Mutating a nanobody against 5-hydroxyisourate hydrolase

Target, 5-hydroxyisourate hydrolase from Paramuricea clavata: MERFASKNDVDIESMLADKDSKSTKKATKQAVKILREYCAEKELPTEFENINKVELDNLLRHFYANARKKDGTLYSKSTMNSIRYGLARYLMNEKKVNIVEDVSFGSSNKVFSALLVELK

Starting nanobody, numbered sequentially along the chain: DVQLQESGGGLVQAGGSLRLSCAASGSILNALFIGWWRQAPGKEREFVARIFGTGHTKLADSVKGRFTISIDSAENTLALQMNRLKPEDTAVYYCFADYGRDYWGQGTQVTVSS

Computed backbone of the complex, before any changes:
Amino acid sequence: MERFASKNDVDIESMLADKDSKSTKKATKQAVKILREYCAEKELPTEFENINKVELDNLLRHFYANARKKDGTLYSKSTMNSIRYGLARYLMNEKKVNIVEDVSFGSSNKVFSALLVELK
Amino acid sequence: DVQLQESGGGLVQAGGSLRLSCAASGSILNALFIGWWRQAPGKEREFVARIFGTGHTKLADSVKGRFTISIDSAENTLALQMNRLKPEDTAVYYCFADYGRDYWGQGTQVTVSS
């Protein structure tokens, strides 16, 4: 048994193409759906990916602070993380916008950090 | 808490113009949206206009083409430019902002005489 495999560039490209599991794709779709529902409720642009970074940062600030399950209760810490990373994957893939690390999102990221301190 | 203060109301003849201002004690850019509602005597308060960011506006059908809403971020003020005013526009105009909680100004009177 060889310790090191013989994957070539074609094998590597295949790994990259398959990097997202079905559950990751589903989590991304659910995160996007939740934010579109928030935008619709507030009568804001539901295609949030098409607004500029300053506007998106402000939208995310309010979304993180105000997001609730359909019964009006808070999401868990785990679920809010899943929602945020779903949005991050979507926006990076669609618009090459990094809502986690780009300094333009410092304000919404501070709100998210504060939210996680309060959640279980 | 955010305090909102309207100014610029007054008496104007039909066909005339007025510009309302709303000053906020906190940053207007931190609001999810900010806008204007109005209340005529004996009527319920009704939506006039609101703005999200600097360019995403919504106006009531009754004022489209006549009213323009804008933010001056440097002055931290919201404006409503009202052109071709009609007697039906007579009302108290309220500044309104959504900061997660609703905040209202005390209102400014606009009276349009025929």

Every structure here, and every gain, loss or tie in binding, is computed rather than measured.

1. Binder N30, in CDR1, makes backbone hydrogen bonds to target R61 and H62, while G100, in CDR3, grazes target H62 and N66. Which binds more strongly, the starting design or a variant with N30Q and G100F? Prediction: The variant appears stronger and becomes the incumbent. Q30 keeps the backbone bonds and rests against target R61, and F100 covers target R61, H62 and A65. Nearby, binder R50 gains a salt bridge to target E43, while binder D98 loses one to target K42. Added packing probably helps, though neither mutation is tested alone.

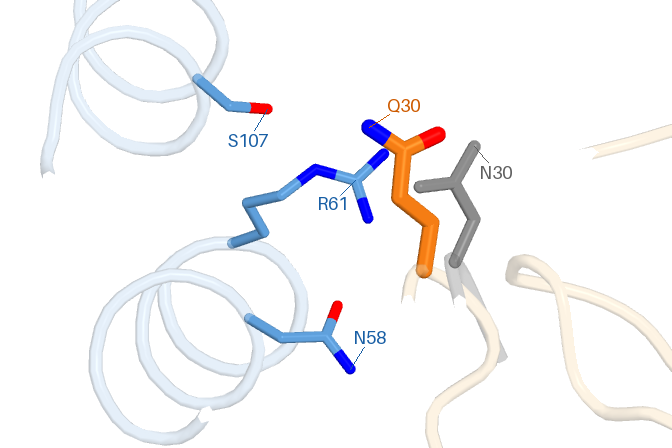
N30Q beside target N58, R61 and S107, with the old side chain gray, the new one orange and target residues blue. Only one of the repeated predictions is pictured each time, with dashes for its possible hydrogen bonds; a bond that most other predictions lack is treated as absent in the text.

2. In CDR1, A31 makes a backbone hydrogen bond to target N58, and F33 lies against target K42 and L44. What happens to binding with A31D and F33E? Prediction: Binding probably deteriorates sharply, so the incumbent stays. No reliable pose emerges. Burying carboxylates where nonpolar side chains sat may be too costly.

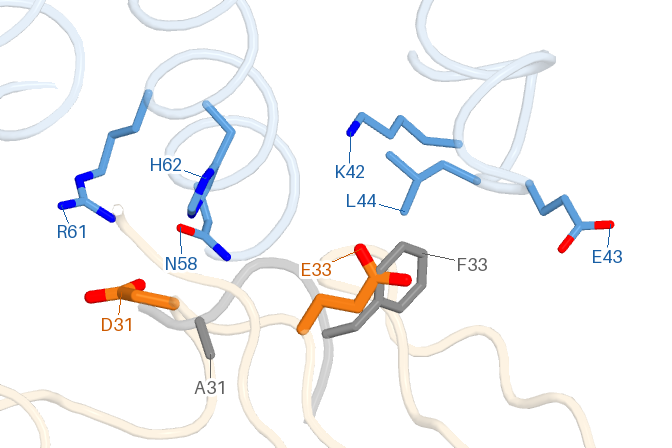
F33E and A31D, overlaid on the incumbent's pose, with target K42, E43, L44, N58, R61 and H62.

3. I34, in CDR1, has no lasting target contact, and G55, in CDR2, only brushes target E55. What consequence do I34M and G55S have? Prediction: Essentially none; modelled binding is about the same, and neither is kept. M34 and S55 engage the target as little as their predecessors, which may explain the tie.

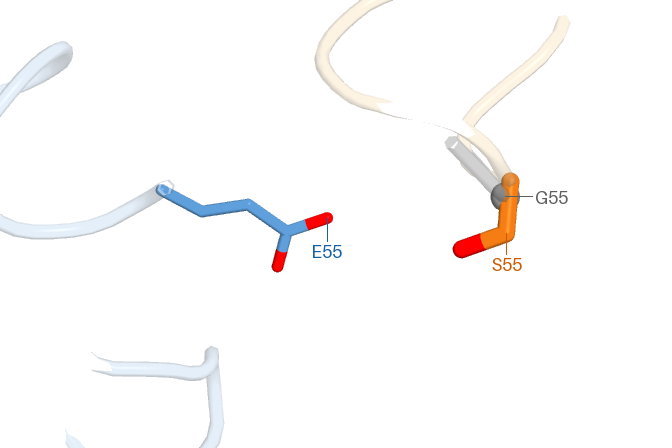
G55S beside target E55.

4. Binder F33 contacts target K42 and L44, while D98, in CDR3, just reaches target H62. Do F33Y and D98E make a better or a worse binder? Prediction: A better binder is expected, and both mutations carry forward. Y33 hydrogen-bonds to the backbone of target K42 and E43 and still meets L44. E98 forms a salt bridge with target K42, plausibly thanks to its extra methylene. This comparison alone cannot divide the credit.

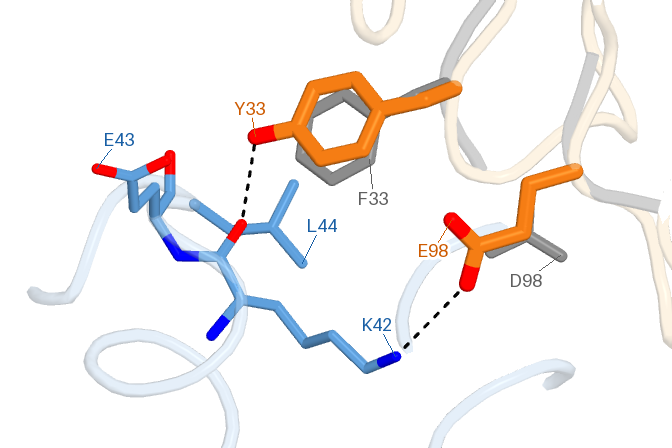
F33Y and D98E with target K42, E43 and L44.

5. Binder A31 meets target N58 through a backbone hydrogen bond. Does A31H improve complementarity? Prediction: No, computed binding worsens greatly, and alanine stays. The variant cannot be placed with confidence. A backbone this close to the target helix probably leaves little room for an imidazole ring.

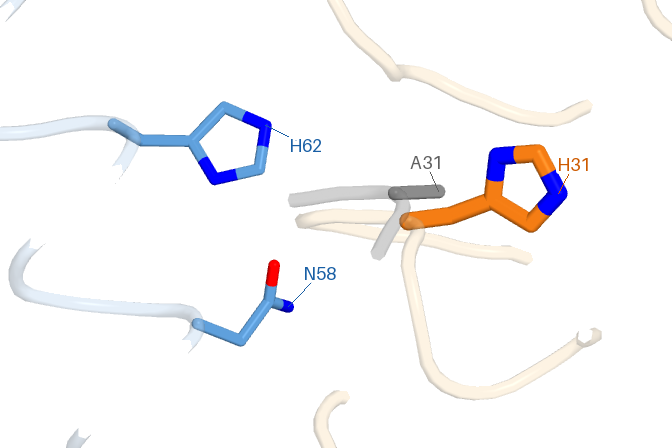
A31H with target N58 and H62.

6. H56, in CDR2, leans on target P45 and hydrogen-bonds to target E55. Which binds more strongly, H56N or the incumbent? Prediction: The incumbent appears stronger and remains. N56 still touches target P45 but loses the bond to E55, and binder Q30 loses one to target S107. Asparagine can donate hydrogen bonds, but may be too short to do so here.

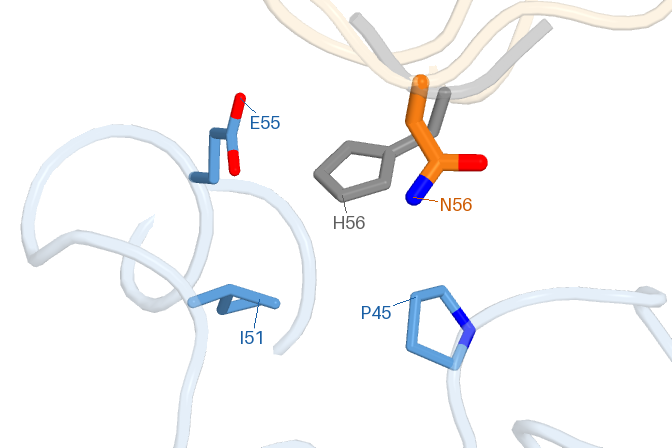
H56N with target P45, I51 and E55.

7. In CDR2, R50 forms a salt bridge with target E43, and F52 nestles among target L44, P45, I51 and E55. What happens when the binder carries R50W and F52L? Prediction: Binding probably falls steeply, and both are dropped. There is no dependable model of the complex. The pair removes a positive charge and shrinks a hydrophobic contact, and either could be responsible.

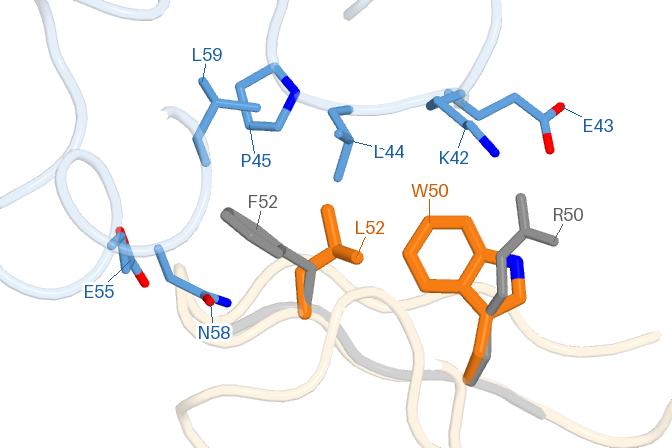
F52L and R50W, overlaid on the incumbent's pose, with target K42, E43, L44, P45, E55, N58 and L59.

8. Binder Y33 hydrogen-bonds to the backbone of target K42 and E43 and touches L44. What consequence does the reversal Y33F have? Prediction: Modelled binding becomes stronger, making this variant the incumbent. F33 again lies against target K42 and L44, while binder Q30 loses its bond to target S107. The hydroxyl's bonds may not repay the cost of stripping away its water. Only D98E now separates this design from variant 1, so that mutation likely drives the gain in variant 4.

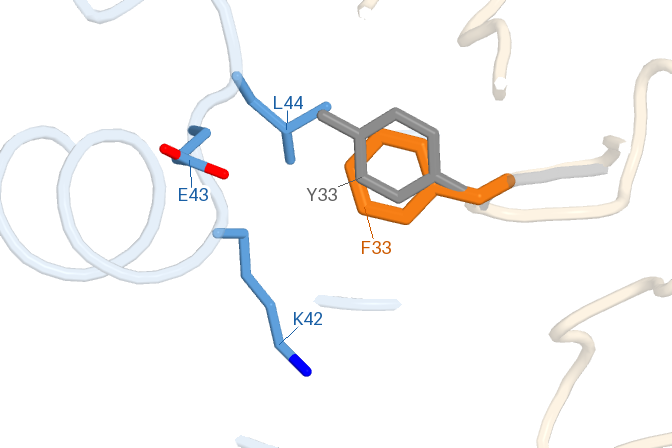
Y33F with target K42, E43 and L44.

9. Binder R50 now both pairs with target E43 and hydrogen-bonds to the backbone of target K42. Does R50S give a better or a worse binder? Prediction: A much worse binder is expected, so arginine stays. No trustworthy pose results. Serine is uncharged and presumably too short to reach either partner.

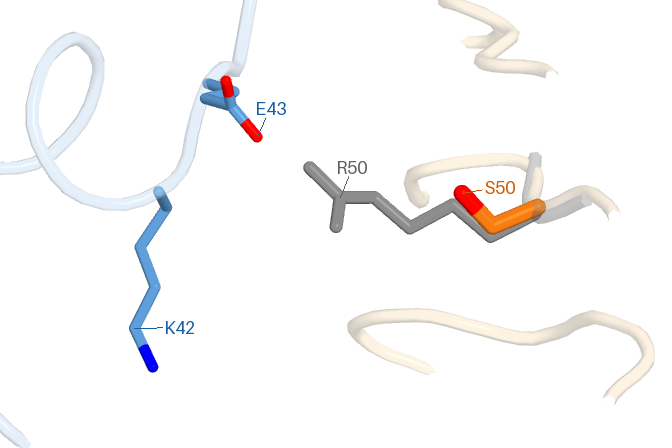
R50S, overlaid on the incumbent's pose, with target K42 and E43.

10. Binder Q30 rests on target R61 and makes backbone bonds to R61 and H62; binder E98 pairs with target K42. Do Q30D and E98D improve complementarity? Prediction: No, computed binding worsens greatly, and neither is kept. D30 gains a salt bridge to target R61, and D98 retains the one to K42. However, binder R50 trades its salt bridge with target E43 for a backbone bond, and binder F33 leaves target L44. These losses may outweigh the gains, which include binder L32 reaching target Y38 and L59, but the contacts do not clearly explain so large a drop.

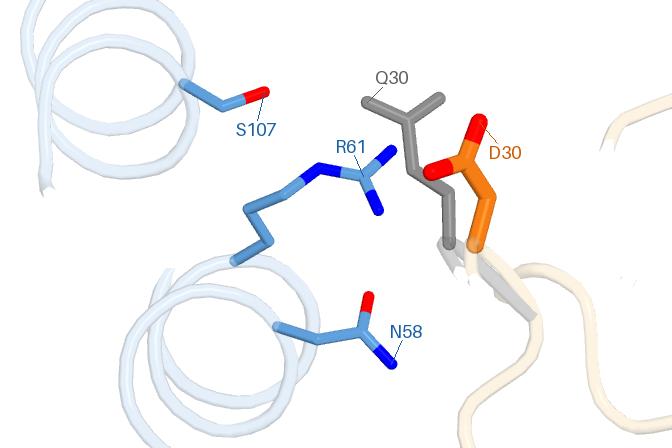
Q30D with target N58, R61 and S107.

11. L29, in CDR1, makes a backbone hydrogen bond to target N58, and binder R50 holds target K42 and E43. Which binds more strongly, the incumbent or L29S with R50N? Prediction: The incumbent appears far stronger and stays. The variant finds no convincing placement. Given R50S, losing arginine could suffice, leaving the effect of L29S unknown.

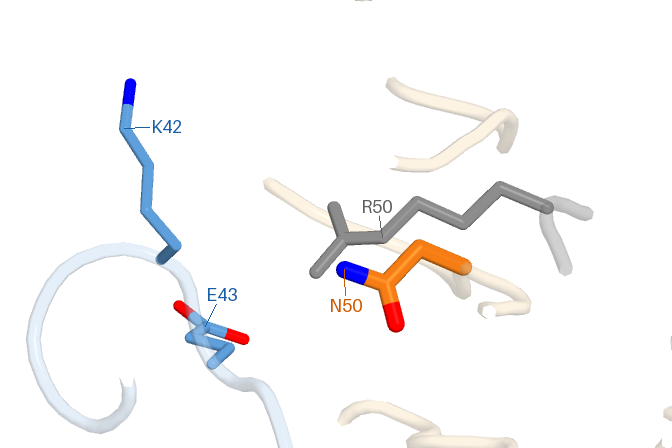
R50N with target K42 and E43.

12. Binder R50 engages target K42 and E43, while binder H56 engages target P45 and E55. What happens with R50K and H56L? Prediction: Binding probably deteriorates severely, and both are discarded. The pose is uncertain. Lysine keeps the charge but lacks arginine's spread of hydrogen-bond donors, and leucine's side chain cannot bond to target E55. Either change may matter.

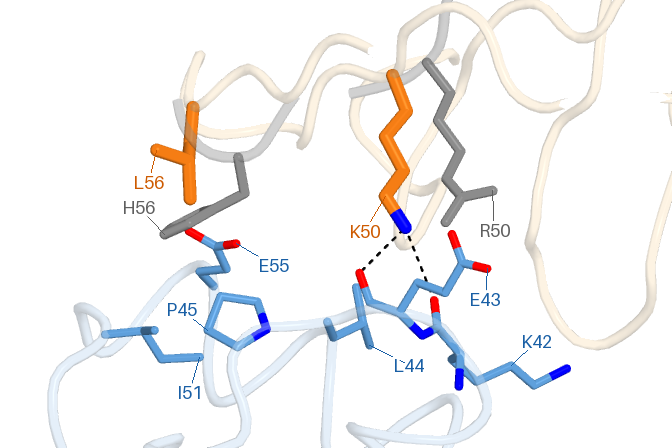
R50K and H56L with target K42, E43, L44, P45, I51 and E55.

13. The CDR2 glycines G53 and G55 each skim target E55. What consequence do G53E and G55L have? Prediction: Modelled binding becomes much weaker, so both glycines remain. No clear binding arrangement emerges. Larger side chains could crowd the interface or strain the loop, and E53 might repel target E55.

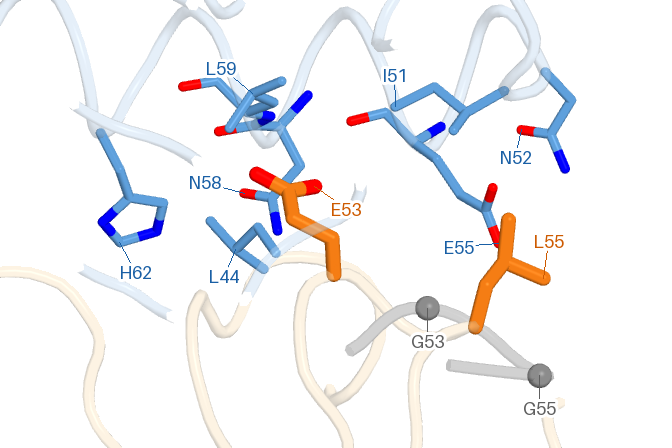
G53E and G55L, overlaid on the incumbent's pose, with target L44, I51, N52, E55, N58, L59 and H62.

14. L32, in CDR1, sits among target K42, L44 and H62, with a backbone hydrogen bond to H62. Does L32W make a better or a worse binder? Prediction: A far worse binder is expected, and leucine stays. The complex cannot be modelled reliably. Tryptophan is also hydrophobic, but its rigid rings probably overfill the space.

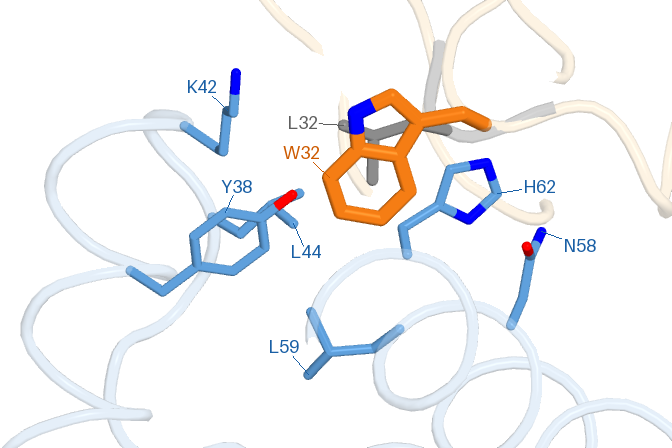
L32W with target Y38, K42, L44, N58, L59 and H62.

15. Binder Q30 contacts target R61 and H62, and binder G53 lightly touches target E55. Do Q30K and G53T improve complementarity? Prediction: No, computed binding worsens sharply, and the incumbent stands. Without a dependable pose, the cause is conjecture: lysine may repel target R61, or branched threonine may not fit where glycine does.

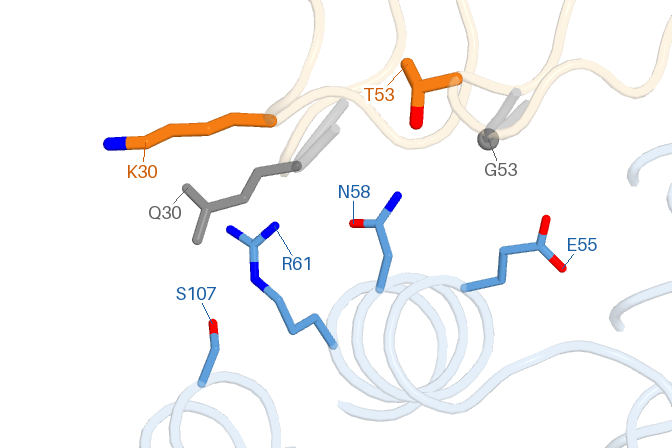
Q30K and G53T with target E55, N58, R61 and S107.

16. Binder F52 fits against target L44, I51, E55 and L59. Which binds more strongly, F52L alone or the incumbent? Prediction: The incumbent appears much stronger and is retained. The variant has no well-defined pose. Hydrophobicity alone seems insufficient, as this patch may need a broad, flat ring. F52L could therefore account for variant 7 by itself.

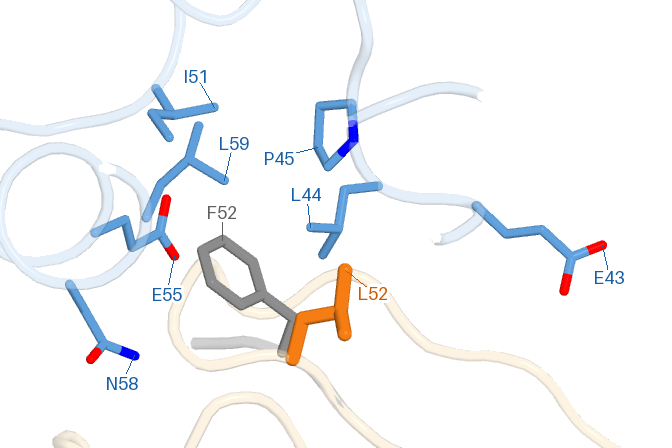
F52L, overlaid on the incumbent's pose, with target E43, L44, P45, I51, E55, N58 and L59.

17. Binder F52 covers the patch around target L44 and L59, and binder E98 pairs with target K42. What happens with F52W and E98R? Prediction: Binding probably drops steeply, and neither carries forward. The binder's placement is unresolved. Tryptophan may be too bulky, while arginine would put a positive charge near target K42; the effects cannot be separated.

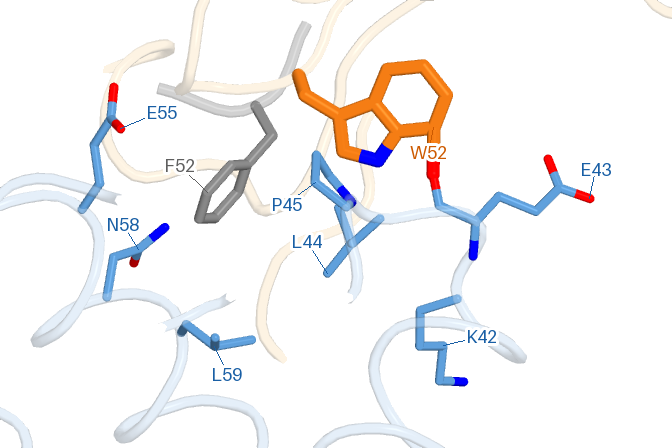
F52W with target K42, E43, L44, P45, E55, N58 and L59.

18. Binder R50 bridges to target E43 and bonds to the backbone of target K42. What consequence does R50Y have? Prediction: Modelled binding becomes far weaker, so arginine remains. No credible pose is found. Tyrosine offers length and a hydrogen-bond donor, which suggests that arginine's charge or shape also matters.

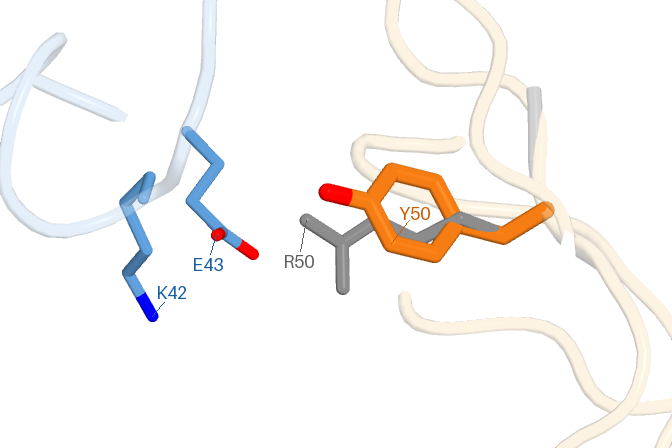
R50Y, overlaid on the incumbent's pose, with target K42 and E43.

19. Binder A31 has a backbone bond to target N58, and binder G53 grazes target E55. Do A31R and G53S give a better or a worse binder? Prediction: A much worse binder is expected, and both are rejected. New contacts cannot be assigned reliably. Crowding at position 31 would agree with A31H, though serine may contribute.

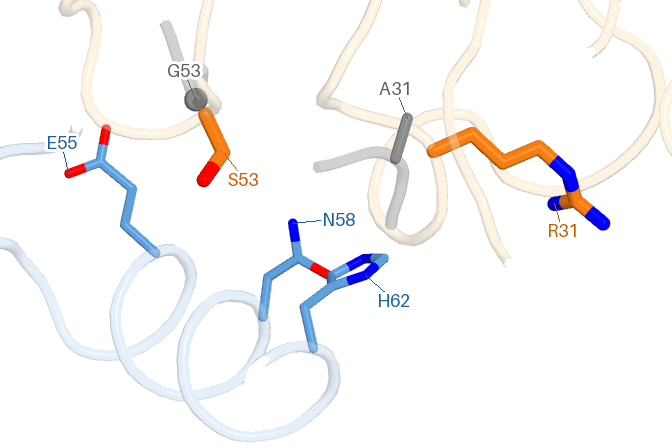
A31R and G53S, overlaid on the incumbent's pose, with target E55, N58 and H62.

The best design is variant 8, which carries N30Q, D98E and G100F and is predicted to bind far better than the start: DVQLQESGGGLVQAGGSLRLSCAASGSILQALFIGWWRQAPGKEREFVARIFGTGHTKLADSVKGRFTISIDSAENTLALQMNRLKPEDTAVYYCFAEYFRDYWGQGTQVTVSS

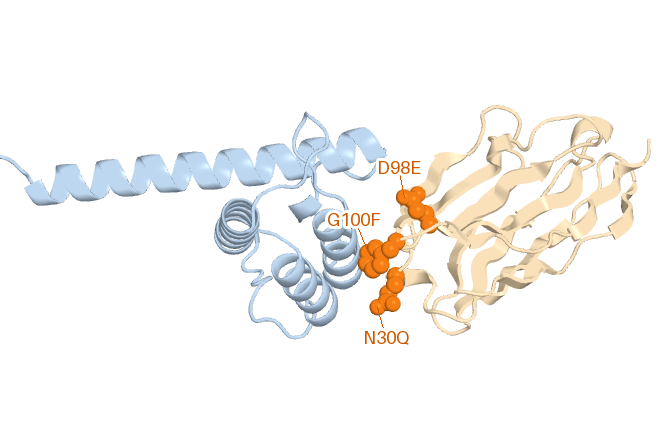
The final complex, with the target pale blue, the binder pale orange and side chains that differ from the start as orange spheres.

The predictions favor a binder whose L32, F33 and F52 gather around target L44, with F100 spread over target R61, H62 and A65. Fit matters: leucine beats tryptophan at 32, and phenylalanine beats tyrosine at 33 and leucine at 52. They also favor long charged side chains, with binder R50 and K58 meeting target E43 and binder E98 meeting target K42. Binder H56 supplies a hydrogen bond to target E55, and CDR1 positions 29 to 32 make backbone bonds to target N58, R61 and H62.

The predictions argue against replacing binder R50 or placing a bulky residue at 31. Charges at binder position 30 and any side chain at 53 also look risky, although that evidence comes only from paired mutations.